Changing an antibody Fv against the copper chaperone CopZ

The target is the copper chaperone CopZ, from the Terrabacteria group: MESTIKIEGMTCKHCQMRVEKTLSSLDGVEKVTVDLEKGLAHVQSNTSLNETILKEKIDDAGYKVISIE

The starting binder is an antibody Fv with a heavy and a light chain: VH: EVQLVESGGGLVQPGGSLRLSCAASGYTYSEGSYNWVRQAPGKGLEWVGRIITSASYTQYSGKFKGRFTISADTSKNTAYLQMNSLRAEDTAVYYCARKEVGAPIGFDVWGQGTLVTVSS VL: DIQMTQSPSSLSASVGDRVTITCRSSQSSDDFFFPPPIEWYQQKPGKAPKLLIYKSSQLASGVPSRFSGSGSGTDFTLTISSLQPEDFATYYCFQIEDDSYTFGQGTKVEIK

This is the structural model for those sequences.
């Protein structure tokens, strides 16, 4: 499964690394690739992502989920 | 407006059990988490754990190592803290706090707290 | 787990004084270069804590502009630009890192 997540507040490489770490900790996530210029994270997973947990984890990290596709 | 009310505190002997409740009302957002935070008399704040009710997802501070269980009844808009094998050091005021998902802010709603006393 | 160390443990100040409270994060052992943001909470005796600052520097709703937060790396500050009688309280910093949810030990502010 592949999801594209738009994330507000991710403005630097260290922000990218923190988002990658956060998303990689979610159950079922196999790969995370961040496009910093577009503010997008591409997530490959073996299960559906729980959007509420995802949003809460990204909020904890100090960023905001705008959309999940 | 969200209100949180804790209940179920009281006196219990060491080794005993107690269940605390956190009843929520008045908030229009259903997503978020119920957090338990405790404070021993004269001491600082200590996070216990949380539940994200819509996902039935729980996290715990490792300090409590399986003695405490957080659950929720979404039909009653209520979260619970089940405390087992209680010790004197668990004596504290237990607060319930809520964090809104989608708004990256901290614990902006707190209950009044309920006192748990663990004593012979 | 991270540890949050506040300084000072307590202070006394007069109405109108500028007060600064510091919080130092021990940071986790991972290689993350920027620490997670912190929050500041105010607690008056017998009351629940109240959120003052989130994301290190953002005022929570209804918080007077005399409160401000700043910091970077491992060092964070809460500043009260002109201390008021209602600011008598204990102040806690708070940080989330790698599912570690940690409050500082608190700073008690007493008004002379």
């Amino acid at each position: 499964m592949e999801s594209t997540i738009k994330i507000e507040g991710m403005t630097c490489k260290h922000c990218q690394m923190r988002v990658e770490k956060t998303l990689s900790s979610l159950d079922g996530v196999e790969k995370v690739t961040v496009d910093l210029e577009k503010g997008l994270a591409h997530v490959q997973s073996n299960t559906s992502l729980n959007e509420t947990i995802l949003k809460e984890k990204i909020d904890d990290a100090g960023y905001k989920v705008i959309s999940i596709e | 407006e969200v209100q949180l009310v804790e209940s179920g505190g009281g006196l219990v002997q060491p080794g005993g059990s107690l269940r605390l409740s956190c009843a929520a009302s008045g908030y229009t957002y259903s997503e978020g988490s119920y957090n338990w935070v405790r404070q021993a008399p004269g001491k600082g704040l200590e996070w216990v754990g949380r539940i994200i009710t819509s996902a039935s997802y729980t996290q715990y501070s490792g300090k409590f190592k399986g003695r405490f269980t957080i659950s929720a009844d979404t039909s009653k808009n209520t979260a619970y803290l089940q405390m087992n094998s209680l010790r004197a050091e668990d004596t504290a005021v237990y607060y319930c706090a809520r964090k809104e998902v989608g708004a990256p802010i901290g614990f902006d709603v707190w209950g009044q707290g309920t006192l748990v006393t663990v004593s012979s | 787990d991270i540890q949050m160390t506040q300084s000072p443990s307590s202070l006394s100040a007069s109405v109108g004084d500028r007060v600064t409270i510091t919080c130092r994060s021990s940071q986790s052992s991972d290689d993350f270069f920027f620490p997670p943001p912190i929050e500041w909470y105010q607690q008056k005796p017998g009351k629940a804590p109240k959120l003052l600052i989130y994301k290190s520097s953002q005022l929570a709703s209804g918080v007077p502009s005399r409160f401000s937060g700043s910091g970077s790396g491992t060092d964070f500050t809460l500043t009260i630009s002109s201390l008021q009688p209602e600011d008598f309280a204990t102040y806690y910093c708070f940080q989330i890192e790698d599912d570690s949810y940690t409050f500082g030990q608190g700073t008690k502010v007493e008004i002379k």

The site lies mostly on the helices of CopZ. The heavy chain faces a stretch where acidic Glu56, Asp59 and Asp60 sit among Ile53, Lys55 and Lys57. The light chain also reaches this stretch and extends to a more basic patch around CopZ His14, Arg18 and Lys21. Binder residues are marked heavy or light and are numbered sequentially along each chain, without an antibody numbering scheme.

All structures and binding outcomes here are computational estimates, and none has been measured. Each variant is made from the best design so far, called the incumbent.

1. The heavy p.Gly106Arg variant is set against the starting design, and its predicted binding is far superior. Glycine at this CDR-H3 position makes no lasting contact, whereas arginine just reaches CopZ Asp59 and Asp60. Heavy Lys99 moves its salt bridge from Asp60 to Asp59, heavy Ser54 gains a hydrogen bond to CopZ Thr52, and heavy Arg50 stops resting against CopZ Glu56. A positive side chain suits this acidic patch, but its contact is so light that the gain may come partly from the surrounding rearrangement. The change is carried forward.

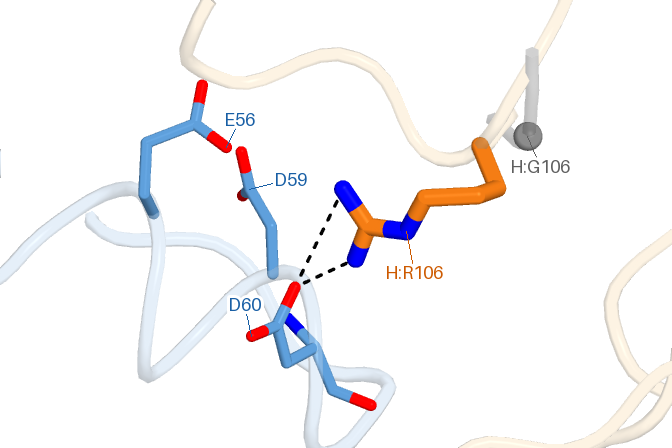
Heavy p.Gly106Arg is shown near CopZ Glu56, Asp59 and Asp60, with the old residue gray, the new one orange and the target's residues blue. Each close-up shows one of several predicted models, with close polar atoms joined by dashes; the text goes by what most predictions agree on, which may be fewer bonds.

2. For light p.Ile96Tyr, we'd expect binding to be weaker than the incumbent's. Both side chains at this CDR-L3 position lie against CopZ Asp60. Light Lys55 gains a hydrogen bond to the backbone of CopZ Gly62, while light Phe34 loses its backbone hydrogen bond to CopZ Arg18. The larger ring may shift how the light chain sits. Isoleucine stays.

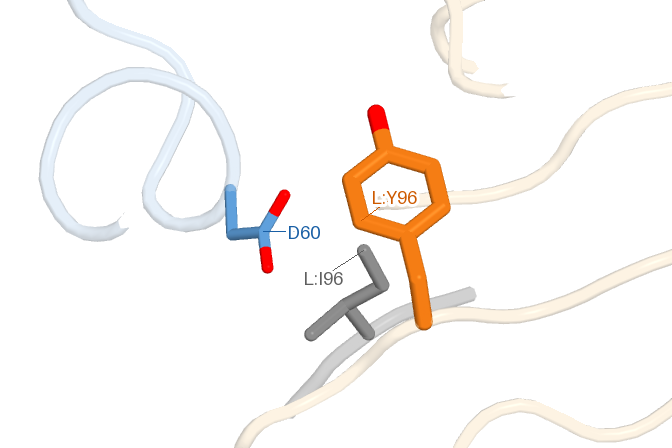
Light p.Ile96Tyr is shown beside CopZ Asp60.

3. Relative to the incumbent, light p.Pro35Gln is predicted to make an equivalent binder. The CDR-L1 proline only grazes CopZ Arg18, and glutamine finds no consistent partner. The backbone hydrogen bond from light Phe34 to Arg18 disappears again, now without apparent cost, so its loss alone probably does not explain the previous result. The change is not kept.

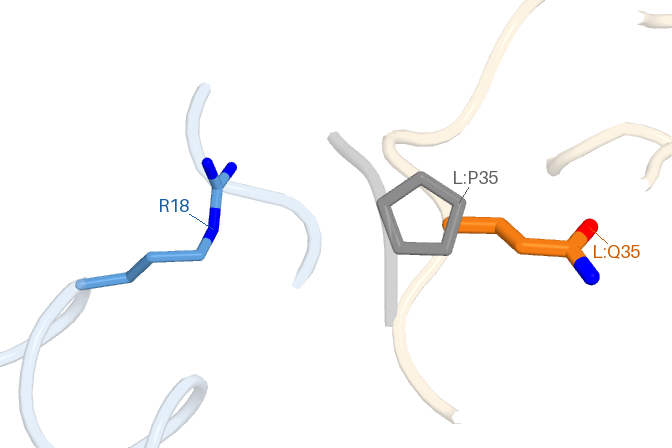
Light p.Pro35Gln is shown with CopZ Arg18.

4. Computed affinity after heavy p.Arg106Asn stands level with the incumbent's. Arginine brushes CopZ Asp59 and Asp60, while the shorter, neutral asparagine brushes only Asp60. This suggests that positive charge is not essential here and that a polar side chain can be enough. Arginine remains.

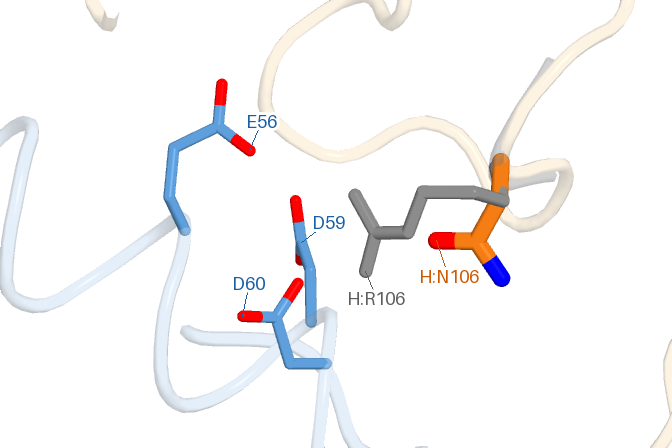
Heavy p.Arg106Asn is shown with CopZ Glu56, Asp59 and Asp60.

5. With heavy p.Arg106Tyr and light p.Phe34Thr together, the Fv is predicted to bind less readily than the incumbent. The tyrosine lies against CopZ Asp60 and hydrogen-bonds to the backbone of Asp59 and Asp60. In CDR-L1, threonine keeps phenylalanine's contacts with CopZ Cys12 and Cys15 and its backbone hydrogen bond to Arg18. These contacts do not explain the decline, and neither change can be blamed separately. Both are dropped.

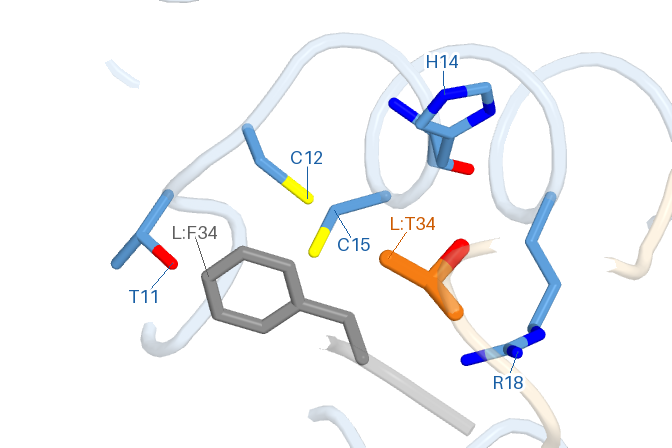
Light p.Phe34Thr is shown with CopZ Thr11, Cys12, His14, Cys15 and Arg18.

6. The variant combining light p.Pro35Asp and light p.Tyr101His is set against the incumbent, and its modelled binding is superior. The aspartate skims CopZ His14, where proline skimmed Arg18. In CDR-L3, histidine replaces tyrosine's hydrogen bond to CopZ Asp60 with a faint contact. Heavy Arg106 gains a hydrogen bond to the backbone of CopZ Asp59, and heavy Arg50 no longer sits close to the like charge of CopZ Lys57. Light Phe34 gives up its contact with CopZ Cys15 and its backbone bond to Arg18. An acid may suit the basic patch, or a smaller ring may let the heavy chain settle, but the effects cannot be separated. Both changes enter the incumbent.

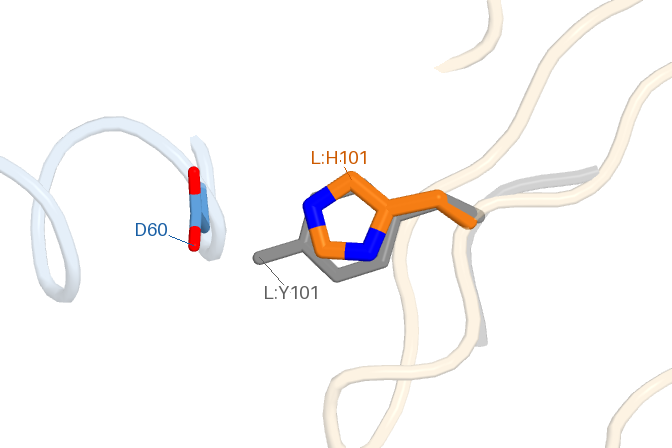
Light p.Tyr101His is shown beside CopZ Asp60.

7. For light p.Phe32Ile with light p.Phe34Leu, we'd expect weaker binding than the incumbent's. Within CDR-L1, the isoleucine makes a glancing contact with CopZ His14 that phenylalanine lacked. The ring of light Phe34 lies against CopZ His14 and Arg18, whereas leucine meets Lys21 instead. Heavy Gly102 also loses its backbone hydrogen bond to CopZ Lys64, and heavy Arg50 is again near CopZ Lys57. Aromatic rings pair well with the flat groups of histidine and arginine, so losing that fit is a plausible cost. Neither change is kept.

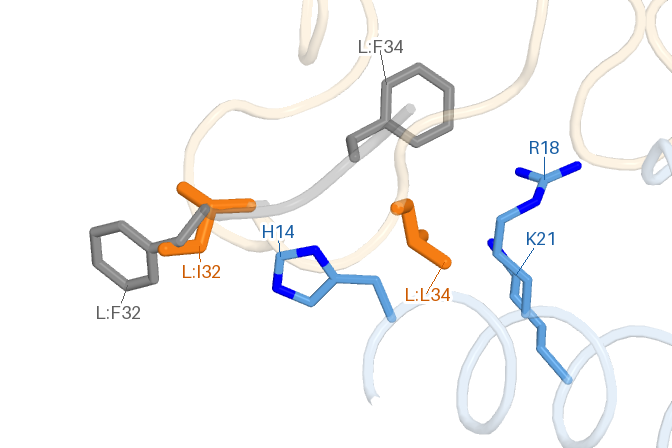
Light p.Phe34Leu and light p.Phe32Ile are shown with CopZ His14, Arg18 and Lys21.

8. Relative to the incumbent, light p.Asp31Pro with light p.Asp98Leu gives a binder predicted to be about as good. The CDR-L1 proline meets CopZ Met17, where aspartate had no regular contact. The CDR-L3 leucine still leans on CopZ Lys21 but cannot form aspartate's salt bridge. CopZ Arg18 loses a salt bridge with light Glu97 and gains a hydrogen bond to the backbone of light Phe32. These gains and losses may cancel, or each may be small. The incumbent stands.

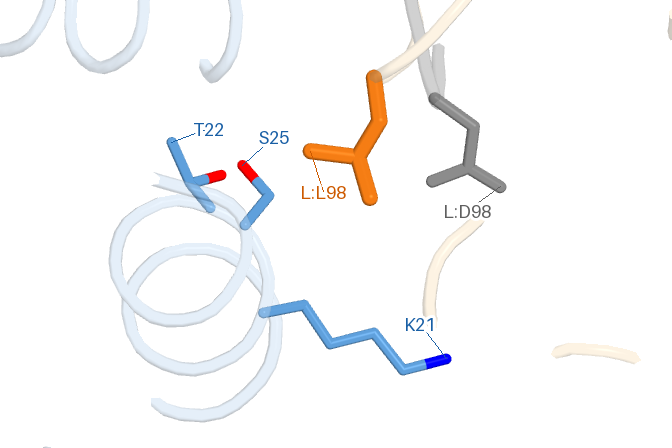
Light p.Asp98Leu is shown with CopZ Lys21, Thr22 and Ser25.

9. Predicted affinity after light p.Asp99Glu stands level with the incumbent's. Either acid at this CDR-L3 position forms a salt bridge with CopZ Lys57. The longer glutamate avoids aspartate's closeness to CopZ Asp60, but heavy Arg50 comes near Lys57, so repulsion may simply move from one place to another. Aspartate is retained.

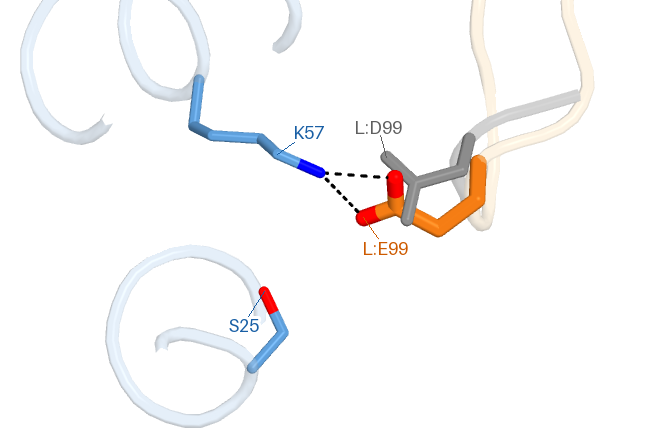
Light p.Asp99Glu is shown with CopZ Ser25 and Lys57.

10. Carrying heavy p.Pro104Gly, the Fv is expected to bind far less readily than the incumbent. This CDR-H3 proline has no sustained contact with CopZ, and glycine only grazes Asp59. Elsewhere, heavy Gly102 loses its backbone bond to CopZ Lys64, and heavy Glu31 and Ile52 come away from CopZ Thr52 and Ile53, respectively. New salt bridges, from heavy Glu31 to CopZ Lys55 and heavy Lys99 to CopZ Asp60, do not compensate. Proline restricts a backbone and glycine frees it, so the proline probably holds the loop in a shape its neighbours need. It stays.

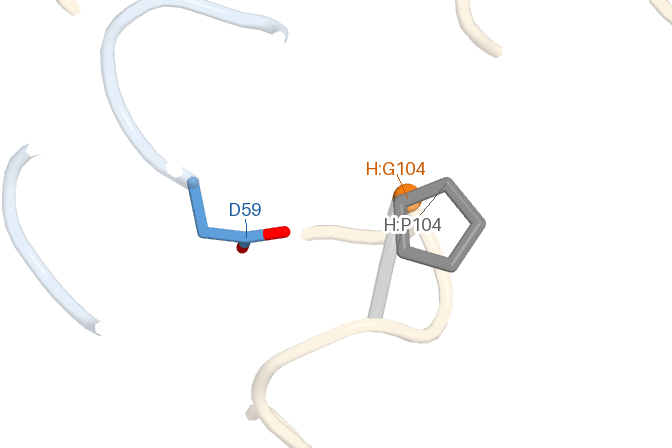
Heavy p.Pro104Gly is shown near CopZ Asp59.

11. The light p.Ser100Asn variant is set against the incumbent, and its computed binding is indistinguishable. Neither side chain at this CDR-L3 position engages CopZ consistently, so exchanging one small polar residue for another probably leaves the interface alone. Serine is kept.

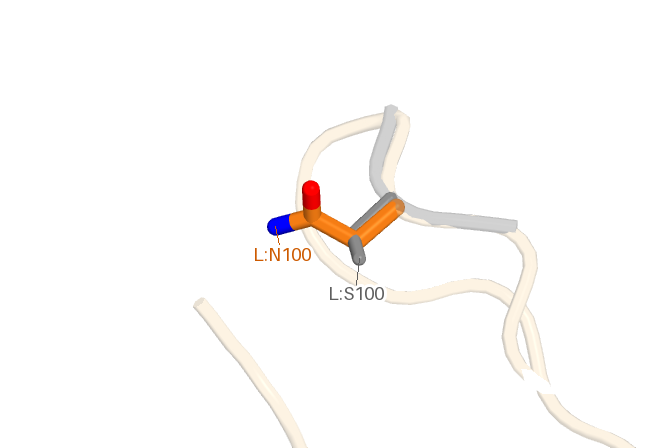
Light p.Ser100Asn is shown, with no CopZ residue close enough to draw.

12. For light p.Phe32Ile alone, we'd expect binding on par with the incumbent's. Neither residue holds a contact with CopZ. Since this change is tolerated by itself, the decline in variant 7 probably comes from light p.Phe34Leu, either alone or through the pairing. The incumbent is unchanged.

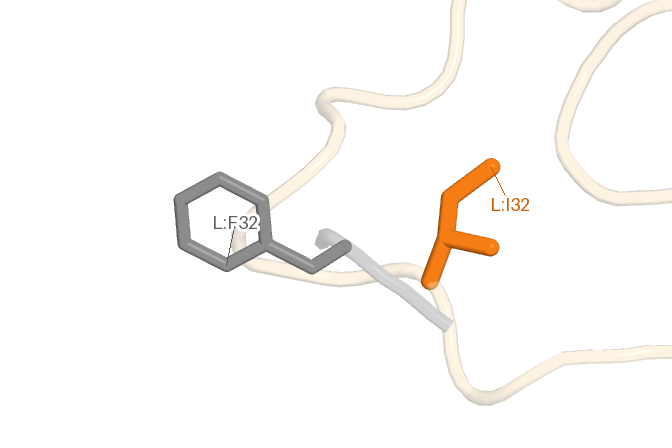
Light p.Phe32Ile is shown with the old binder overlaid on the new pose and no CopZ residue near enough to draw.

13. Relative to the incumbent, light p.Asp98Leu alone is predicted to make an equivalent binder. Leucine again keeps the contact with CopZ Lys21 and gives up the salt bridge, while light Asp99 is no longer close to CopZ Asp60. The proline of variant 8 therefore seems unnecessary as compensation. Surface salt bridges often contribute little because water competes for both charges, which may be the case here. Aspartate stays.

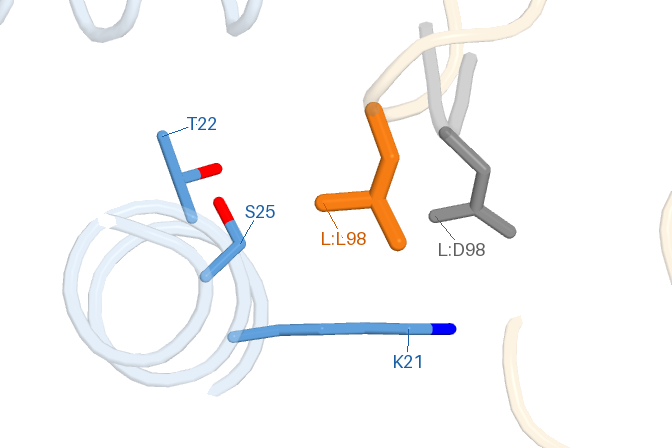
Light p.Asp98Leu is shown alongside CopZ Lys21, Thr22 and Ser25.

14. Modelled affinity after heavy p.Ala103Thr and light p.His101Arg stands far below the incumbent's. In CDR-H3, threonine brushes CopZ Asp59 just as alanine does. The arginine turns histidine's faint contact with CopZ Asp60 into a salt bridge. However, heavy Arg106 no longer rests on Asp60, heavy Gly102 loses its backbone bond to CopZ Lys64, and light Pro37 leaves CopZ Ala61. The new arginine may crowd an acid that already has partners, or the branched threonine may distort the loop, and this variant cannot tell us which. Both changes are dropped.

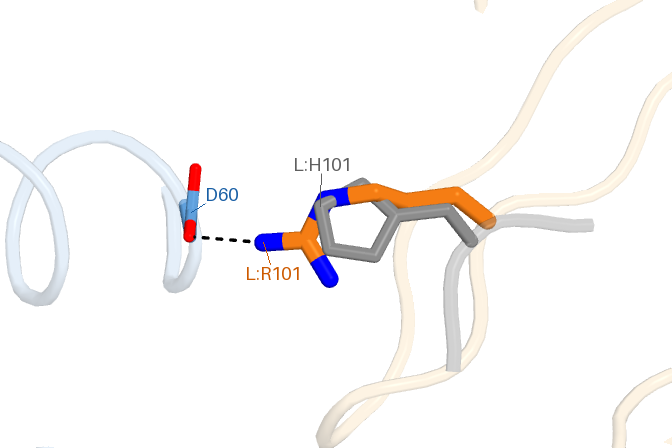
Light p.His101Arg is shown beside CopZ Asp60.

15. With heavy p.Arg106Gly, which restores the starting residue, the Fv is predicted to bind far less readily than the incumbent. In this background the arginine lies against CopZ Asp60 and hydrogen-bonds to the backbone of Asp59 and Asp60, and glycine does none of this. Heavy Lys99 loses CopZ Glu56 and regains its salt bridge with Asp60, while heavy Glu31 leaves CopZ Thr52. New contacts from heavy Ala103 and Pro104 to Asp59 do not make up the difference. As in variant 1, a side chain here seems to help position the rest of the heavy chain. Arginine is retained.

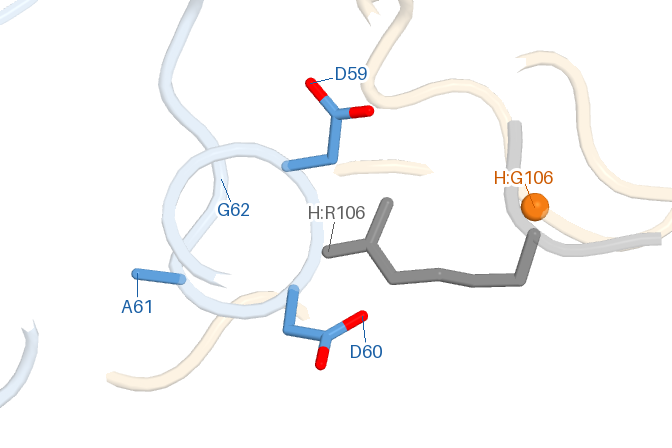
Heavy p.Arg106Gly is shown with CopZ Asp59, Asp60, Ala61 and Gly62.

The best design overall is variant 6, which carries heavy p.Gly106Arg, light p.Pro35Asp and light p.Tyr101His. It is predicted to bind far better than the starting design, with moderate confidence in the modelled interface.

Its sequence is: VH: EVQLVESGGGLVQPGGSLRLSCAASGYTYSEGSYNWVRQAPGKGLEWVGRIITSASYTQYSGKFKGRFTISADTSKNTAYLQMNSLRAEDTAVYYCARKEVGAPIRFDVWGQGTLVTVSS VL: DIQMTQSPSSLSASVGDRVTITCRSSQSSDDFFFDPPIEWYQQKPGKAPKLLIYKSSQLASGVPSRFSGSGSGTDFTLTISSLQPEDFATYYCFQIEDDSHTFGQGTKVEIK

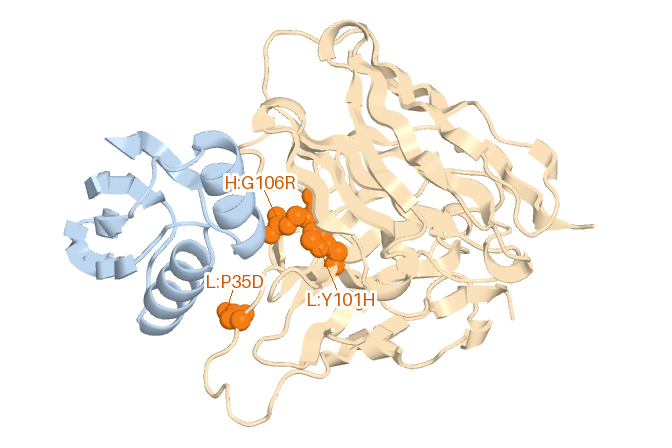
The whole final complex is shown with CopZ pale blue, the binder pale orange and the side chains that differ from the start as orange spheres.

Against CopZ, the predictions favor basic and polar side chains around the target's Glu56, Asp59 and Asp60. Heavy Arg50 and Lys99 supply the salt bridges, while heavy Ile52, Ala55, Tyr57 and Val101 cover the adjoining helix surface, although none of these is varied here. Heavy position 106 does best with a polar side chain: arginine is far ahead of glycine, and asparagine matches arginine in the background where it is tried. Proline is favored at heavy 104, probably for loop shape. The nearby backbone bond from heavy Gly102 to CopZ Lys64 looks worth preserving, since several poorer variants lose it.

On the light chain, the predictions favor phenylalanine at 34 against CopZ His14 and Arg18, isoleucine over tyrosine at 96, and Asp35 with His101 as a pair. Light positions 31, 32, 98, 99 and 100 tolerate the changes tried, without gain. The predictions argue against glycine at heavy 104 or 106, against pairing heavy Tyr106 with light Thr34, and against pairing heavy Thr103 with light Arg101. An added salt bridge or hydrogen bond does not by itself improve predicted binding, so judge each change by what happens to the contacts around it.